Nanobody substitutions against a DUF2283 domain-containing protein from Thermoprotei

The nanobody covered a surface of the target made mostly of β-strands, where aliphatic and tyrosine side chains lay beside several acidic residues. All structures and effects on binding described here were estimates from structure prediction, and none was measured.

Target: MSDQENKKFNIYDLNNLWIEYDKQNDSLYIYFAPENVEAEESFLIGDDVIVAVKDDSLISITIMNFSKRIGVELC

Starting nanobody: QVQLVEYGGGSVQAGGYLRLSCVASGSTRNIVSMGWYRQAPGKERELVASITINDSTEYADSVKGRFTISRDNAKNTVYLQMNSLKPEDTAVYYCAALVLRRGLTYYWGQGTQVTVSS

A model of the two together, with the target as the first chain:
């Protein structure tokens, strides 16, 4: 196990918090940065959660297979 | 932008083998998975095999035990080894990449024909 599995990230910019559900891809996007900030590194957690970071700060979280994960069908 | 180019398609007899490759270029650092889909005439495009950046793989039931997906990290290249080919495997095979930038986007190659004769 690497110590990086327990790494803590600062939130890049909480004043840029934005949440979007993408019905086409059944994915929830949680953004902590404006559009012009690009991630330097992404981590795939299991097969369905992506954590994107820049300068040790959290840029976004993406939750794929979202409706299946929470056990409902979203309209 | 991500561009995908497939190689290795062709015609073989049933029971034969082919190896497909797909080379990704452009903004490839945001690719989170790559894979192969296929489409036979009059049918919907279907997943054949995929591989994530964690090397986790997924296969359609119809190809398990016959097809193997792998990748070469140094070249952004994904491979599909297709063994024990059947006429039912005849289709256009498309490479796909799932990319995350501001949302998820699939990028597609132009496709390569695989034909398996009995």
């Amino acid at each position: 196990m690497s110590d990086q599995e327990n790494k803590k990230f600062n939130i890049y910019d909480l004043n840029n918090l934005w949440i979007e559900y993408d019905k086409q891809n059944d994915s929830l996007y949680i953004y902590f940065a404006p559009e012009n900030v690009e991630a330097e590194e992404s981590f795939l957690i299991g097969d369905d959660v992506i954590v994107a970071v820049k300068d040790d700060s959290l840029i976004s979280i993406t939750i794929m297979n979202f409706s299946k994960r929470i056990g409902v069908e979203l309209c | 932008q991500v561009q995908l180019v497939e190689y290795g398609g062709g015609s073989v007899q049933a029971g034969g083998y082919l190896r497909l490759s797909c080379v990704a270029s452009g903004s490839t650092r945001n690719i989170v998975s790559m894979g192969w889909y296929r489409q036979a005439p009059g049918k919907e495009r279907e997943l054949v095999a995929s591989i994530t950046i964690n090397d986790s793989t997924e296969y359609a039931d119809s190809v398990k035990g016959r097809f193997t997906i792998s990748r070469d990290n140094a070249k952004n290249t994904v491979y599909l080894q297709m063994n024990s080919l059947k006429p039912e495997d005849t289709a256009v095979y498309y490479c796909a990449a799932l990319v995350l930038r501001r949302g998820l986007t699939y990028y597609w190659g132009q496709g390569t024909q695989v034909t398996v004769s009995s």

Residues were numbered sequentially along each chain, not by an antibody scheme. In the starting model, the binder's CDR1 reached the target's E38 and I50, CDR2 lay along L44, G46 and D47, and CDR3 spread over N25, Y29, Y31, E35, E38, I50, T62 and M64. Each design added substitutions to the reference, the best binder up to that point, and was compared with it.

Design 1. The binder received T52N/L104I/Y106T, and the predicted outcome for binding was no change. In CDR2, N52 still rested against the target's L44 and added a hydrogen bond to D47. In CDR3, I104 kept leucine's contacts with the target's N25, Y29 and M64 but left T62, which the binder's L100 now touched. T106 gave up a marginal contact with the target's N25. These small exchanges may have cancelled, and the reference stayed.

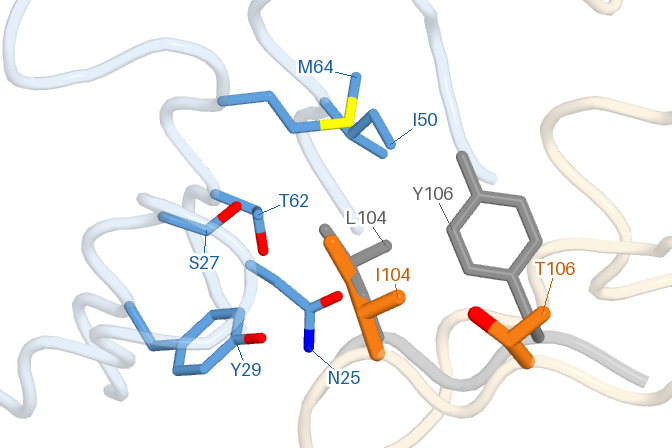
L104I/Y106T near the target's N25, Y29, T62 and M64, with old side chains gray, new ones orange and target residues blue, as in all the close-ups. The close-ups each come from a single predicted structure, whose polar contacts are dashed; some don't hold up in repeat predictions, and the text doesn't count them.

Design 2. Grafting R29K onto the reference left its predicted grip on the target about the same. The CDR1 arginine had formed a salt bridge with the target's E38, whereas lysine only grazed E40. That bridge therefore seemed dispensable, perhaps because the binder's R101 also paired with E38. The substitution was not kept.

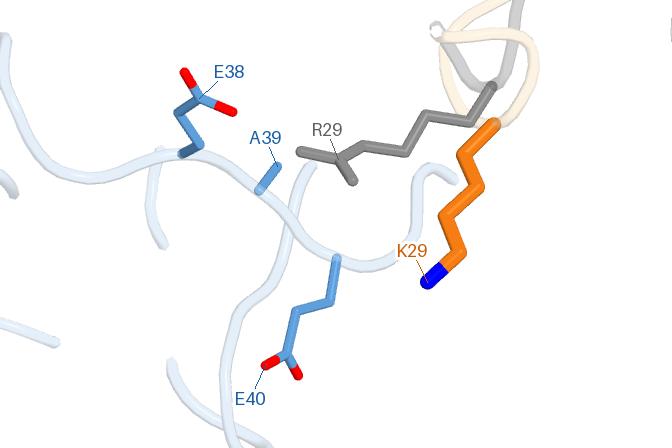
R29K beside the target's E38, A39 and E40.

Design 3. Per the model, L104D probably impaired recognition of the target. Leucine had nestled against the target's N25, Y29, T62 and M64, with its backbone hydrogen-bonded to N25 and Y29. The variant could not be placed with confidence and was dropped. Since isoleucine had been tolerated in design 1, the likely problem was burying a carboxylate in a largely nonpolar site.

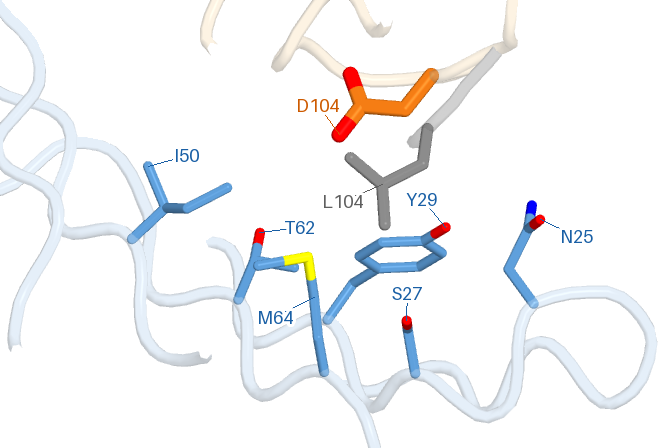
L104D, laid onto the earlier design's pose, among the target's N25, Y29, T62 and M64.

Design 4. When N54P/R101L/R102K was made, predicted affinity slipped. In CDR2, N54 had hydrogen-bonded to the target backbone at L44 and G46, which a proline side chain cannot do. In CDR3, R101 had paired with the target's E38, and R102 had lain against Y31 and E35 while bonding to the A33 backbone. No reliable pose emerged to show which substitution mattered, and all were discarded.

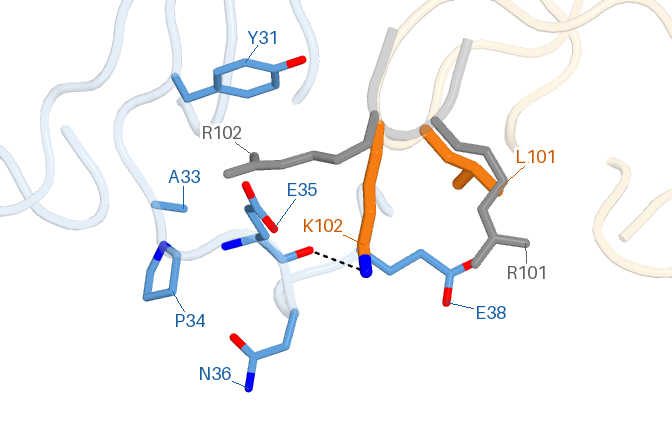
R101L/R102K near the target's Y31, A33, E35 and E38.

Design 5. The N54F variant probably bound less strongly, according to the model. Phenylalanine is bulkier than asparagine and has no side-chain donor for the target backbone at L44 and G46. Its binding mode was uncertain, but the result suggested that this CDR2 site needed a small hydrogen-bonding residue. N54 remained.

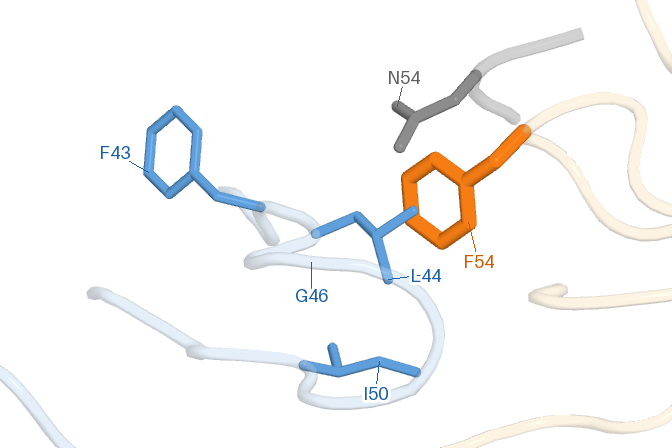
N54F near the target's F43, L44, G46 and I50.

Design 6. The binder received L100Q, and the predicted outcome was an improvement. Leucine had simply leaned on the target's I50. Glutamine kept that contact and added hydrogen bonds to T62 through its side chain and to S42 through its backbone. The binder's R29 now met the target's E41 in a salt bridge and formed a backbone-to-backbone bond with S42, although L104 lost its bond to the target's N25. Glutamine apparently suited a spot where a nonpolar side chain lay beside hydroxyl groups. This became the reference.

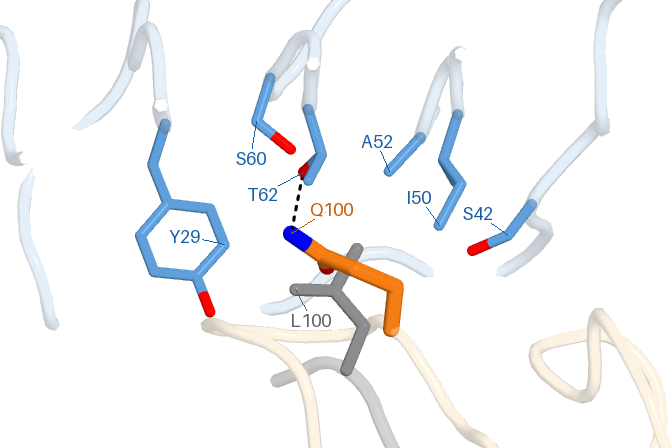
L100Q among the target's S42, I50 and T62.

Design 7. Adding L98R to the reference loosened its predicted grip. The CDR3 leucine had only brushed the target's M64, and arginine pressed against it more fully. The added contact did not explain the decline, though a charge beside methionine with no salt bridge may have been costly. L98 was retained.

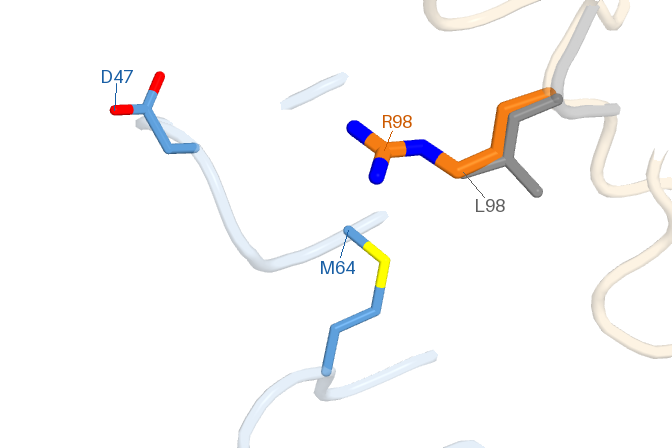
L98R near the target's D47 and M64.

Design 8. In the model, V32I probably left recognition of the target intact. Valine in CDR1 had touched the target's I50, and the longer isoleucine also reached S42 and L44. There was evidently room for another carbon, but filling it brought no clear benefit, and the reference was unchanged.

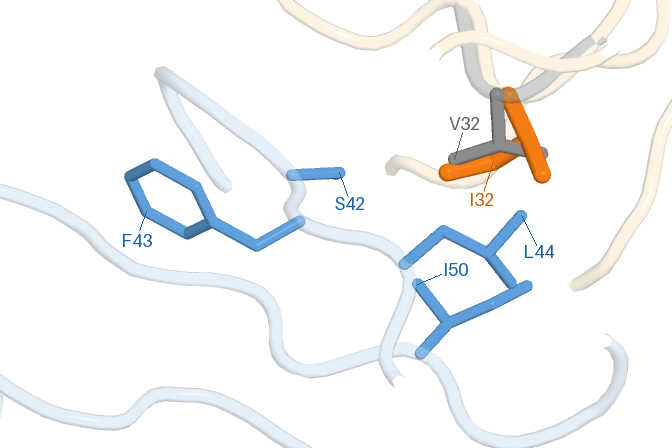
V32I beside the target's S42, L44 and I50.

Design 9. With R101D/R102Y/G103M in CDR3, predicted affinity fell. R101 had paired with the target's E38 and bonded to the A39 backbone, whereas aspartate made no lasting contact. Y102 lay against the target's W18, Y31 and E35, and M103 reached D22 and Y29. Meanwhile the binder's R29 lost its hold on E41 and S42. Removing positive charge and adding an acid near the target's glutamates plausibly outweighed the new packing, though no substitution was isolated. None was kept.

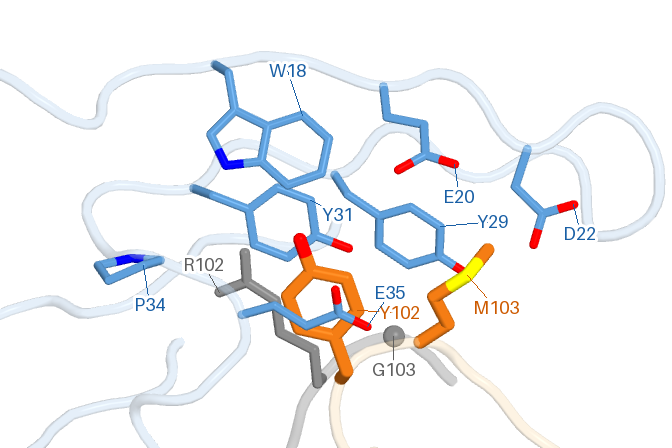
R102Y/G103M near the target's W18, D22, Y29, Y31 and E35.

Design 10. The T52K/N54L/G103S variant was predicted to bind far less strongly. T52 had sat against the target's L44, N54 had bonded to the backbone at L44 and G46, and G103 had skimmed Y29 and Y31. The model found no dependable placement. Losing the asparagine's amide fitted designs 4 and 5, but the long, charged K52 or the serine could also have contributed. The set was rejected.

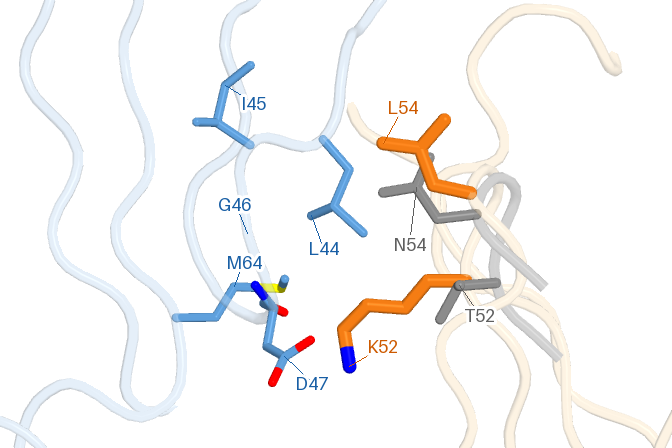
T52K/N54L near the target's L44, G46 and D47.

Design 11. The binder received G103I, and predicted binding improved. Where glycine had hardly met the target's Y29 and Y31, isoleucine settled against Y29, presumably covering exposed aromatic surface. In CDR1, the binder's N30 gained contact with the target's E41 and hydrogen bonds to the E41 and S42 backbone. The bonds from the binder's Q100 to S42 and from R101 to A39 were lost, so the gain may have partly reflected a wider adjustment. This became the reference.

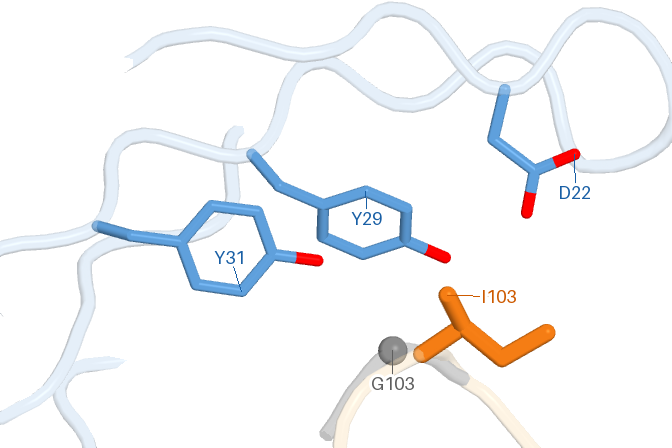
G103I beside the target's D22, Y29 and Y31.

Design 12. Grafting V32I onto this newer reference left its predicted grip essentially unchanged. Isoleucine again added the target's L44 to valine's contact with I50, while the binder's R102 lost a salt bridge with the target's E20. As in design 8, extra contact did not amount to an advantage, and valine stayed.

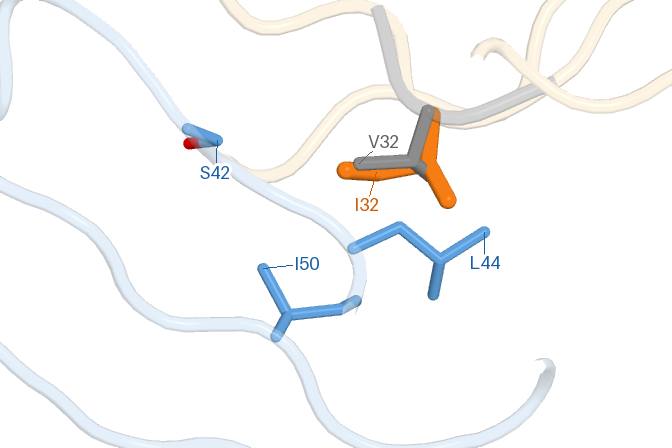
V32I near the target's S42, L44 and I50.

Design 13. Per the model, R29S probably weakened recognition. Serine kept the contact with the target's E41 and the backbone bond to S42 but could not form the E41 salt bridge. The binder's neighbouring N30 lost its contact with E41 and its bonds to the E41 and S42 backbone, although Q100 regained its bond to S42. A long, basic residue may have helped seat CDR1 on this acidic strand. R29 was retained.

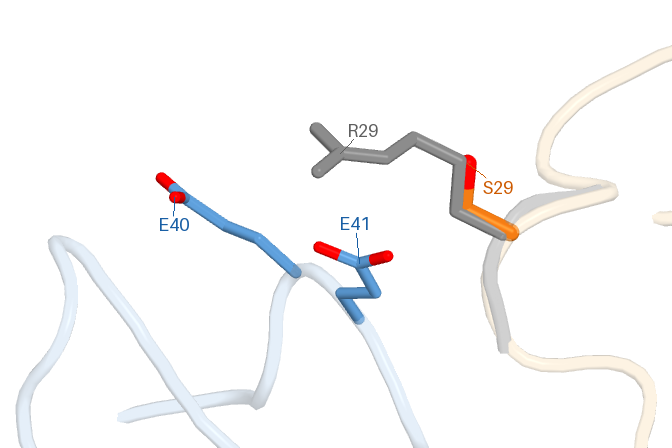
R29S beside the target's E40 and E41.

Design 14. When N30D/S56I/R102N was made, predicted affinity dropped sharply. N30 had hydrogen-bonded to the target backbone at A39, E41 and S42, and S56 to the target's D47. R102 had lain against W18 and Y31 and formed salt bridges with E20 and E35. Each replacement removed a hydrogen-bond donor or a positive charge, and D30 probably faced repulsion from the target's E40 and E41. With no trustworthy pose and no single variants, the causes could not be separated. All were dropped.

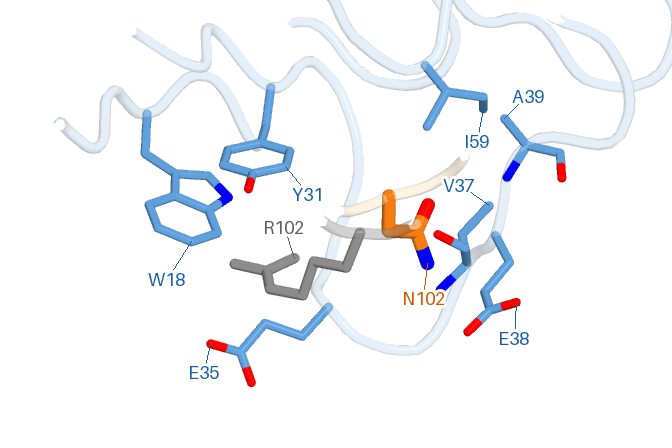
R102N, laid onto the earlier design's pose, near the target's W18, Y31 and E35.

Design 15. The R29K/V32I/T105V variant probably bound more strongly, according to the model. K29 kept the contact with the target's E41 and the backbone bond to S42 without the salt bridge, so that bridge was apparently not essential. I32 touched both L44 and I50 of the target, and the binder's Q100 gained contact with S42. Position 105 in CDR3 made no steady target contact as either residue. R29K and V32I had each been neutral in earlier references, and the contacts did not single out a cause. The whole combination became the reference.

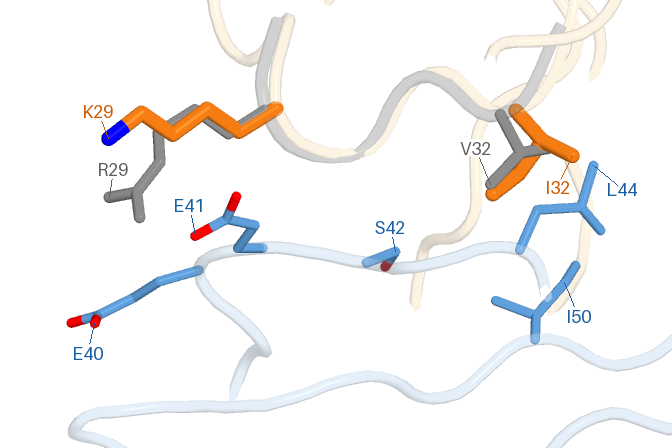
R29K/V32I near the target's E41, S42, L44 and I50.

Design 16. The binder received K29R/I32V/Q100L, and the predicted outcome was a decline. R29 only grazed the target's E40, while V32 still reached L44 and I50. L100 kept the target's I50 but lost glutamine's S42 contact and T62 hydrogen bond, and the binder's N30 came away from A39 and E41. Design 6 made the loss of glutamine the likeliest cause, although it was not isolated here. The reference stood.

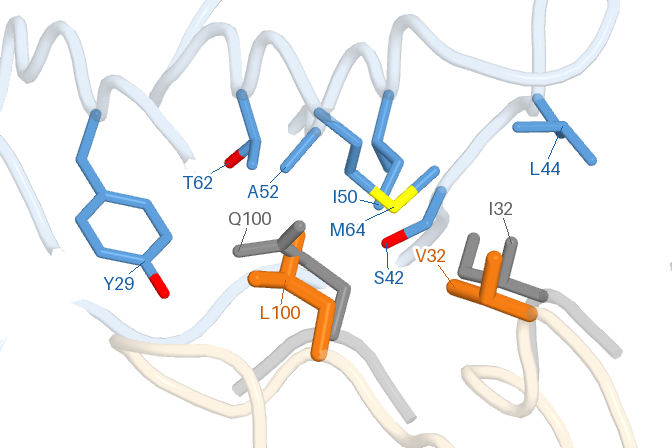
I32V/Q100L among the target's S42, L44, I50 and T62.

The best binder overall was design 15, which carried R29K/V32I/L100Q/G103I/T105V relative to the start. It was predicted to bind far better than the starting nanobody, with moderate confidence in the modelled interface.

Final nanobody: QVQLVEYGGGSVQAGGYLRLSCVASGSTKNIISMGWYRQAPGKERELVASITINDSTEYADSVKGRFTISRDNAKNTVYLQMNSLKPEDTAVYYCAALVQRRILVYYWGQGTQVTVSS

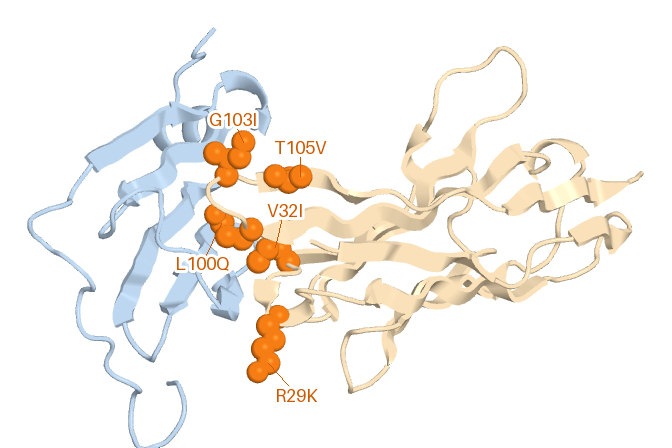
The whole final complex, with the target pale blue, the binder pale orange and the side chains that differ from the start as orange spheres.

The predictions favored a binder that combined hydrogen bonds to the target's exposed backbone with aliphatic cover for its nonpolar strand surface. In CDR3, the clearest gains came from glutamine at 100, spanning the target's I50 and T62, and isoleucine at 103 against Y29. Position 104 suited leucine or isoleucine beside the target's Y29 and M64. Arginines at 101 and 102 complemented the target's E38, E20 and E35, although they were only ever replaced in combinations.

In CDR1, the models favored lysine or arginine at 29 and asparagine at 30 along the target's A39 to S42, with valine or isoleucine at 32 over L44 and I50. In CDR2, T52 and I53 covered the target's L44, and every design that replaced N54, which bonded to the L44 and G46 backbone, fared worse. The predictions argued against charge at 98 or 104 near the target's M64, a short serine at 29, nonpolar residues at 54, and combinations that stripped positive charge or added acids opposite the target's glutamates.